Nanobody substitutions against a DUF3617 protein

A loop methionine, flanked by an aspartate and a proline, is the most distinctive residue of this site on the DUF3617 domain-containing protein of Halomonas chromatireducens. Isoleucines and further methionines surround it with a largely hydrophobic surface.

Target sequence: MPFRSLLAATVLMLPLTAVAESPNIVPGQWQFTSTTSVEGDMPIPDQTESHQECIVQGDLDDADFQFLEVEEGCELLEHNVSADGVDYKMVCHADGGQADIDGRMDFLGERVEGSVNIQTDSPMGEMTMNTTIEGERLGDC

Starting nanobody sequence: EVQLVESGGGLVQAGGSLRLSCVASGILLEFSANAWYRQPPGNERDWVATIFAGFTFYADSVKGRFTVSRDNAKNTLYLQMNSLEPEDTATYYCWDDANKIWGQGTLVTVSS

In silico complex, binder last:
């Protein structure tokens, strides 16, 4: 998944024109790896994906992760955005169930670390999904 | 009566496509995790894909080639299989986790 796609699943779109800080991310060639584990009644093996992408300063100056579009059925409970990271909590309602979403991403210059926890609860069962995200700058692109 | 009925299997050449269907009776798929499994000849049943609450999950061997989806109005689970390989030859089974039931299976044969 592209770096922005990993954040787009977790980043709130609000008219927050007051956020002026650039993320603490050094431009360059990056490797991202995400691992999703699922807990619940059905044993699903861990899902690992990785990709590389070239991040240029322009991507960071107007990064969409400072704004998150909240999908219909979801409410943002809290969020914090800074040069050092983002964290948020939201709840979504659909199909007779509820999903609680808790996410964070730490911007560490030449590394990023993050996680997304999704806990679903429905009349037929529950599932907890944990995604860990690791990014590392490999060099110039 | 509660049952899952798969269809859409058959013989296809490598590189081809098939769409499998699993129609549920007596239960609603919408409120459950649903999965596809496959059993290659002479081997154990292997997990292929799962859909739950709009999330989809795939085995590494099929990622990017197979797509699981569900049509809740038709109470039907689908598996779109593209870029088929001989290693995809198996009997494919539908699973409903809420009720712990399997379908009867549909045979897919991929020829080289």
């Amino acid at each position: 998944m592209p770096f922005r796609s990993l954040l787009a699943a977790t980043v709130l779109m609000l008219p927050l024109t007051a956020v002026a800080e650039s993320p603490n991310i050094v431009p360059g060639q990056w490797q991202f790896t995400s691992t999703t584990s699922v807990e619940g009644d059905m044993p699903i093996p861990d899902q690992t994906e990785s990709h590389q992408e070239c991040i240029v300063q322009g991507d960071l100056d107007d990064a969409d992760f400072q704004f998150l579009e909240v999908e219909e059925g979801c409410e943002l409970l809290e969020h914090n955005v800074s040069a050092d990271g983002v964290d948020y909590k939201m709840v979504c309602h659909a199909d007779g169930g509820q999903a609680d979403i808790d996410g964070r991403m730490d911007f560490l210059g030449e590394r990023v670390e993050g996680s997304v926890n999704i806990q679903t609860d429905s009349p037929m069962g529950e599932m907890t999904m944990n995604t860990t995200i690791e990014g590392e700058r490999l060099g110039d692109c | 009566e509660v049952q899952l009925v798969e269809s859409g299997g058959g013989l296809v050449q490598a590189g081809g496509s098939l769409r499998l269907s699993c129609v549920a009776s007596g239960i609603l798929l919408e409120f459950s995790a649903n999965a596809w499994y496959r059993q290659p000849p002479g081997n154990e049943r292997d997990w292929v894909a799962t859909i739950f609450a709009g999330f989809t999950f795939y085995a590494d061997s099929v990622k990017g080639r197979f797509t699981v989806s569900r049509d809740n109005a038709k109470n039907t689970l689908y598996l779109q299989m593209n870029s088929l390989e001989p290693e995809d030859t198996a009997t494919y089974y539908c699973w409903d986790d809420a009720n712990k039931i399997w379908g009867q299976g549909t045979l897919v044969t991929v020829s080289s």

All structures and outcomes here are computed predictions, untested by experiment. Numbering is sequential along each chain and follows no antibody scheme. Each trial modifies the running best, which at first is the starting nanobody. Substitutions are always in the binder.

Trial 1. F31Y adds a hydroxyl to a CDR1 phenylalanine that rests against target M124. Predicted status of F31Y: affinity retained from the running best. The tyrosine lies against target G96 instead, apparently trading one contact for another of similar value. The substitution is not kept.

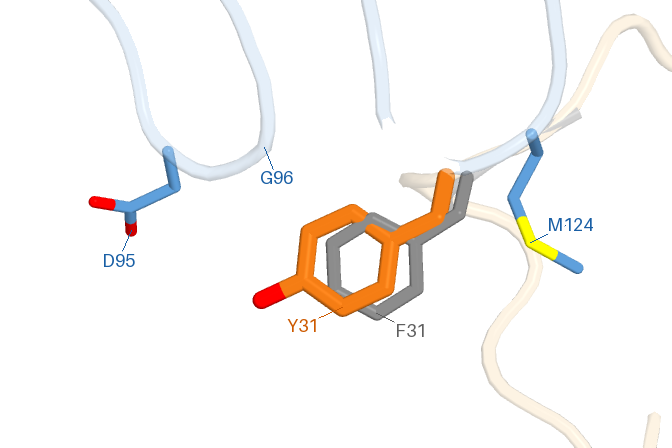
F31Y with target D95, G96 and M124, showing the old side chain in gray, the new one in orange and the target residues in blue. The close-ups each come from a single predicted structure, whose polar contacts are dashed; some don't hold up in repeat predictions, and the text doesn't count them.

Trial 2. A33V enlarges a CDR1 alanine that touches the loop methionine, target M42. The A33V variant shows poorer predicted binding and is dropped. No reliable pose emerges, so its contacts are unknown, though a branched side chain may be too bulky this close to the methionine.

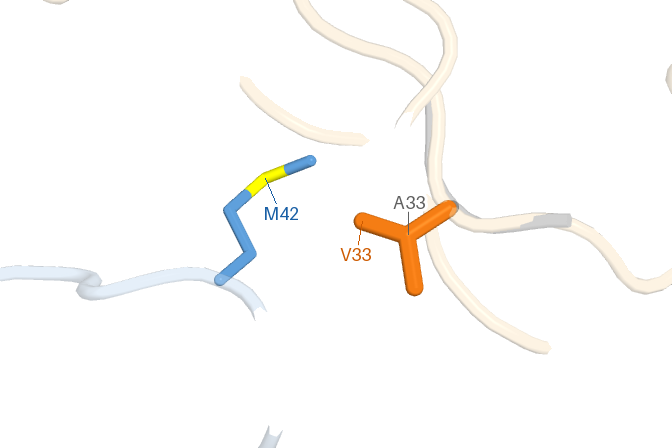
A33V laid onto the earlier design's pose, with target M42.

Trial 3. E30D shortens a CDR1 glutamate near the like-charged target D95. D97S replaces a CDR3 aspartate that contacts target M42 and sits near another acid, target D41. Given both, the variant is expected to fall short of the running best in binding the target. It cannot be placed with confidence, and the loss cannot be assigned to either substitution. Neither is kept.

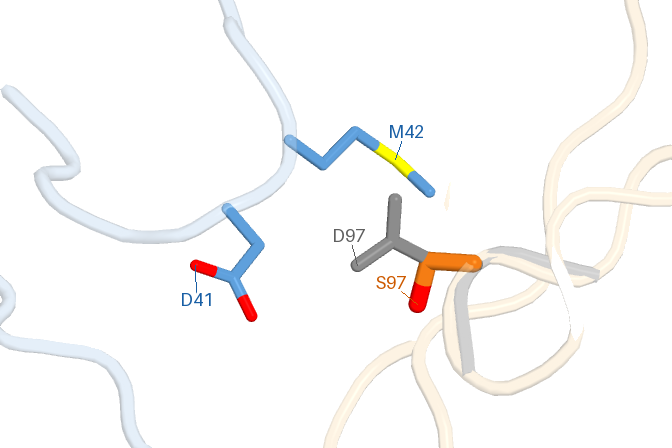
D97S laid onto the earlier design's pose, with target D41 and M42.

Trial 4. T50P puts proline at the start of CDR2, where threonine meets target M42 and I44. The T50P variant is predicted to bind the target far worse and is discarded. There is no dependable pose to inspect. Proline lacks a backbone NH and restricts the chain's geometry, so it plausibly distorts the strand leading into CDR2.

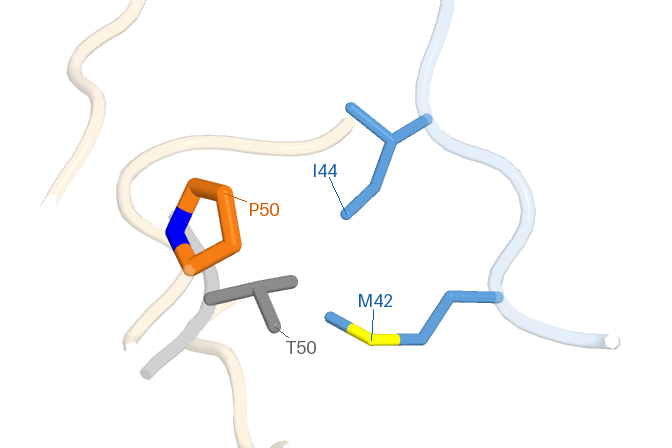
T50P with target M42 and I44.

Trial 5. F31Y in CDR1 is paired with D97N in CDR3. The phenylalanine touches target M124, while the aspartate lies against target M42 and close to target D41. Introduced into the running best, the pair produces a predicted gain in binding to the target, and both are carried forward. Binder Y31 stays on target M124, and binder N97 keeps the M42 contact while hydrogen bonding to target D41. Since F31Y alone makes little difference, D97N is the likelier cause: an amide of nearly the same shape removes the charge repulsion and can donate a hydrogen bond.

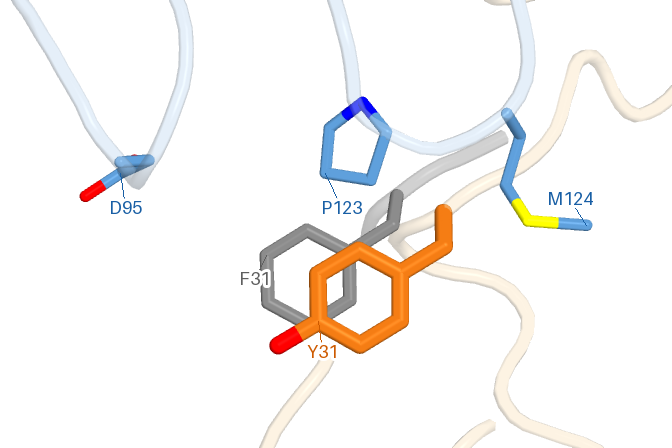
F31Y with target D95, P123 and M124.

Trial 6. Y31F removes the hydroxyl from the CDR1 ring on target M124, and F52R replaces a CDR2 ring lying against target E126 and M127. Predicted status of the pair: affinity about level with the running best. Binder F31 only grazes target M124, while binder R52 forms a salt bridge with target D41 and still meets M127. The charge pair may offset lost packing, but the two substitutions' effects cannot be separated. The running best stands.

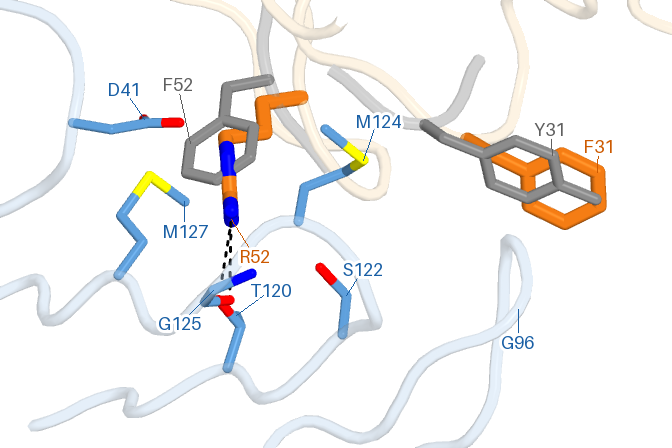
F52R and Y31F with target residues including D41, M124 and M127.

Trial 7. F55L and Y58E replace two CDR2 aromatics. Binder F55 covers target I118 and M129, and binder Y58 makes a backbone hydrogen bond to target Q47. The variant shows far poorer predicted binding and is dropped. No trustworthy pose results. Thinner cover of the hydrophobic patch could be responsible, as could added negative charge near an acidic target.

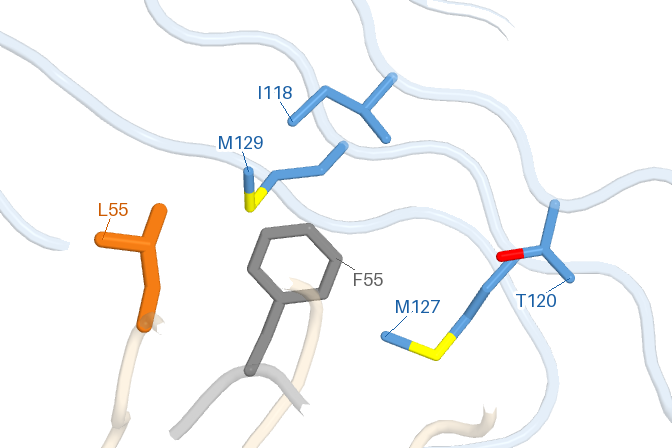
F55L with target I118, T120, M127 and M129.

Trial 8. A53V enlarges a CDR2 alanine touching target T120, and F57H alters the CDR2 ring seated among target V38, I44, Q47, M127 and M129. Given these substitutions, the variant is expected to fall far short of the running best, and neither is kept. Its placement is uncertain. The smaller, more polar histidine seems a poor match for this mostly nonpolar pocket, although crowding by the valine may also contribute.

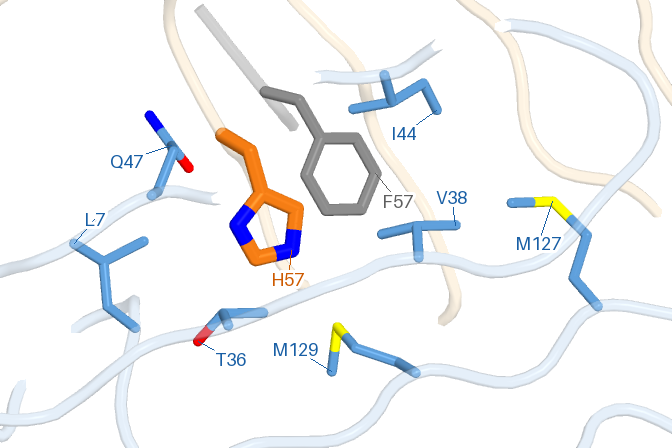
F57H with target residues including V38, I44, Q47, M127 and M129.

Trial 9. F52Y adds a hydroxyl to the CDR2 ring that leans on target E126 and M127. The F52Y variant is predicted to bind the target better and becomes the running best. The tyrosine keeps the contact with target M127 and hydrogen bonds to the backbone of target E126, while binder A33 regains contact with target M42. The likely advantage is a polar anchor added without giving up the ring.

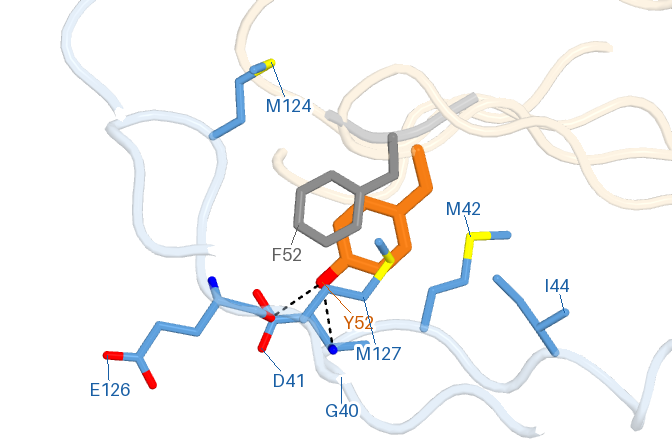
F52Y with target residues including D41, M42, E126 and M127.

Trial 10. I51F enlarges a CDR2 residue that has no consistent contact with the target. Introduced into the running best, I51F produces no net change in predicted binding and is not kept. The phenylalanine finds no lasting partner either, probably because this position faces the nanobody's own core.

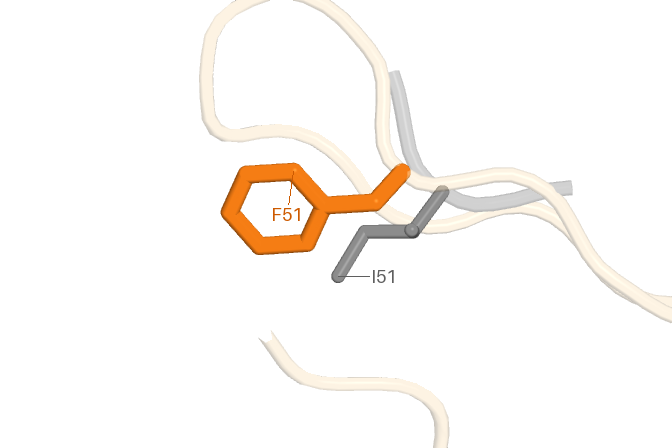
I51F, with no target residue close enough to be drawn.

Trial 11. A53F and F55L both fall in CDR2. The alanine only brushes target T120, M124 and M127, whereas the phenylalanine lies across target I118, M127 and M129. Predicted status of the pair: affinity diminished versus the running best. Binder F53 meets target T120, and binder L55 touches target L7 and M129 but not I118 or M127. That lost coverage is a plausible cause, though the added bulk at position 53 cannot be excluded. Both are dropped.

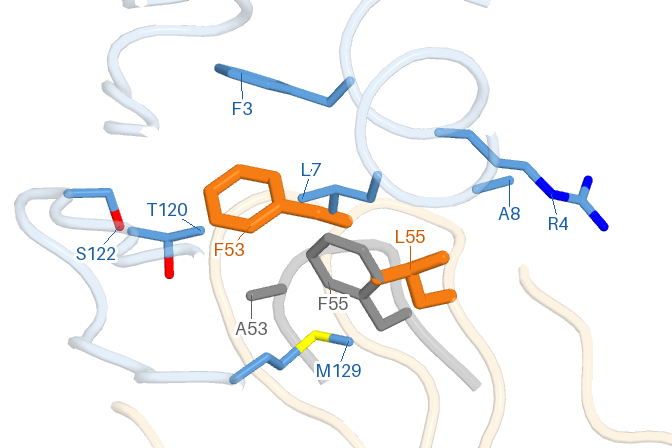
A53F and F55L with target residues including L7, T120, S122 and M129.

Trial 12. F57Q swaps an amide for the CDR2 ring that contacts target V38, I44, Q47, M127 and M129. The F57Q variant shows far poorer predicted binding and is discarded. It yields no convincing pose, but here the loss belongs to a single substitution. A flexible, polar glutamine probably cannot replace a flat hydrophobic ring that spans several segments of the target.

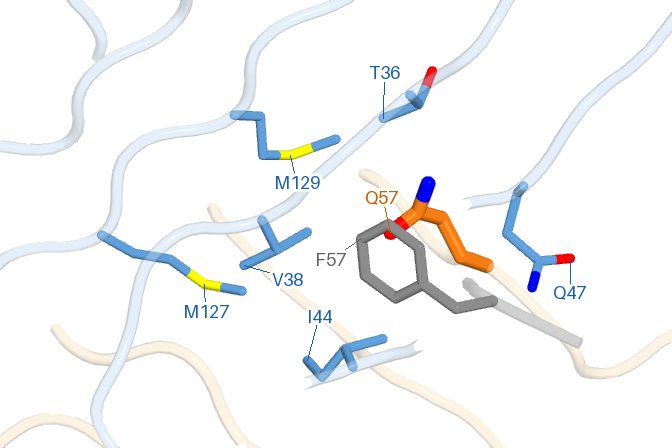
F57Q with target T36, V38, I44, Q47, M127 and M129.

Trial 13. Y58K replaces the CDR2 tyrosine whose backbone hydrogen bonds to target Q47. Given Y58K, the variant is expected to roughly equal the running best in binding the target. Lysine makes the same bond, although binder A33 loses contact with target M42. A main-chain bond needs no particular side chain, which may explain the tolerance. The tyrosine stays.

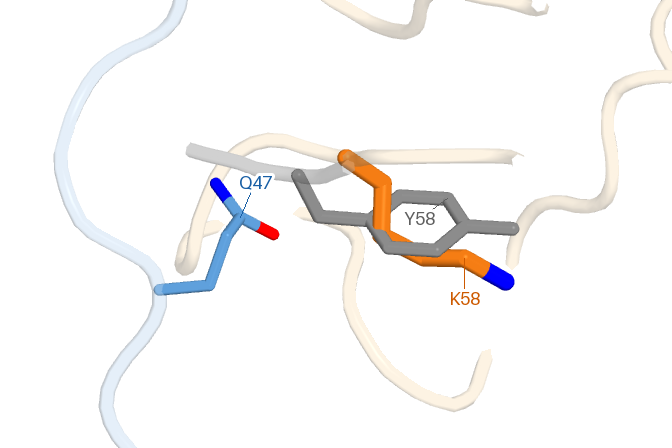
Y58K with target Q47.

Trial 14. N97I puts a branched hydrophobic residue in CDR3, where asparagine rests on target M42. The N97I variant is predicted to bind the target worse and is dropped. Isoleucine still touches target M42, but binder W95 no longer does. Binder Y52 also exchanges its bond to the target E126 backbone for bonds to target S122 and the G125 backbone. The loss may come from this rearrangement, as the contact at position 97 does not itself explain it.

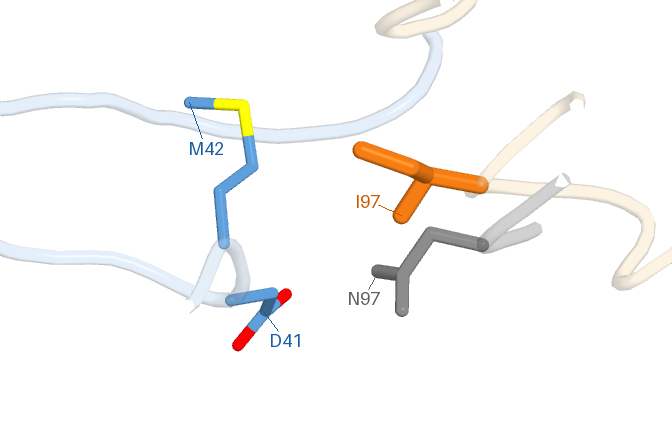
N97I with target D41 and M42.

Trial 15. T50A trims the CDR2 threonine on target M42 and I44, and F55I replaces the CDR2 ring on target I118, M127 and M129. Introduced into the running best, the pair produces a large predicted loss in binding and is not kept. Binder A50 reaches only target M42, binder I55 reaches only target M129, and binder Y52 loses its bond to the target E126 backbone. Reduced packing probably matters, but this trial alone cannot apportion the loss.

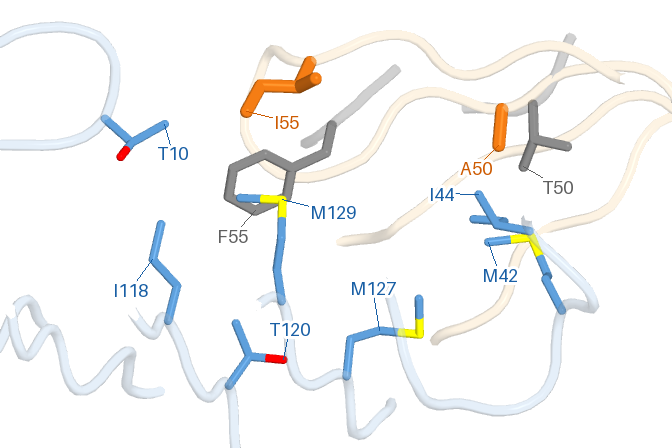
F55I and T50A with target residues including M42, I44, I118, M127 and M129.

Trial 16. T50A alone shortens the CDR2 threonine that contacts target M42 and I44. Predicted status of T50A: affinity improved over the running best, so it is carried forward. Alanine only skims those two residues, and binder W95 leaves target M42, but binder Y52 gains contacts with target G40, M42 and I44. The smaller side chain seems to let the target loop settle against the tyrosine, without the backbone constraint of proline. This also points to F55I, alone or in combination, as the source of the loss in trial 15.

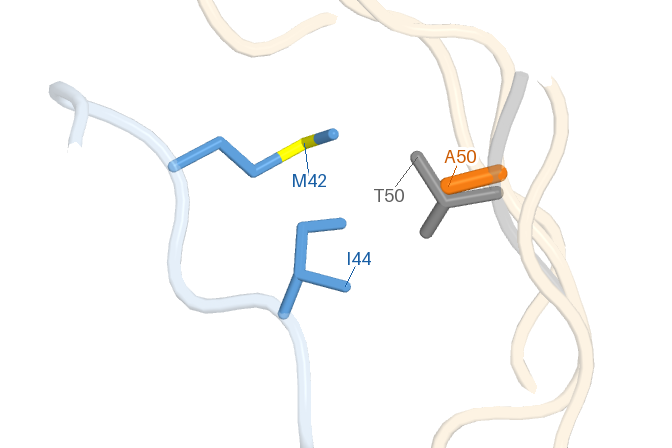
T50A with target M42 and I44.

The best design overall comes from trial 16 and carries F31Y, T50A, F52Y and D97N. It is predicted to bind far better than the starting nanobody, with moderate confidence in the modelled interface.

Final sequence: EVQLVESGGGLVQAGGSLRLSCVASGILLEYSANAWYRQPPGNERDWVAAIYAGFTFYADSVKGRFTVSRDNAKNTLYLQMNSLEPEDTATYYCWDNANKIWGQGTLVTVSS

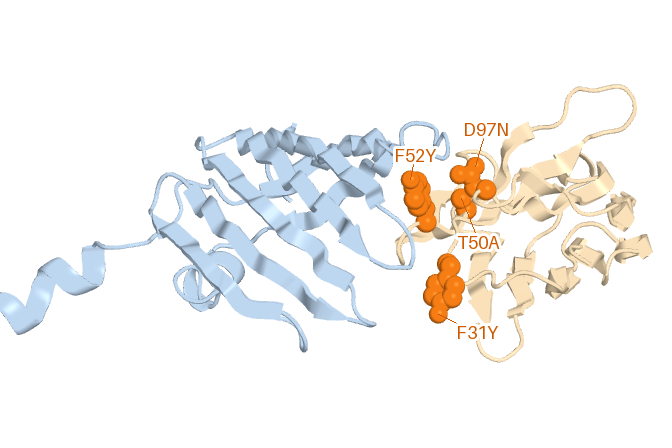
The whole final complex, with the target in pale blue, the binder in pale orange and the side chains that differ from the start as orange spheres.

Against this target, the predictions favor an aromatic CDR2 spread over the methionine-rich surface. Binder F57 sits among target V38, I44, Q47, M127 and M129, and binder F55 covers target I118, M127 and M129. Tyrosine suits binder position 52, where it packs between the target's M42 loop and M127 and hydrogen bonds to target D41 and the backbones of D41 and E126.

Around target M42, the predictions favor alanine at binder positions 33 and 50. They also favor a neutral amide at 97, which in the final design bonds to the target D41 backbone. The framework adds binder W47 against target I44 and P45, and binder K63 bonded to the target T48 backbone, though neither is varied. There is some latitude at binder position 31 (phenylalanine or tyrosine), 51 (isoleucine or phenylalanine) and 58 (tyrosine or lysine).

The predictions argue against valine at binder position 33, proline at 50, and an acid or isoleucine at 97. Aliphatic replacements at 55 and polar ones at 57 are also best avoided: every variant that gives up either phenylalanine has weaker predicted binding, although only F57Q is tested on its own.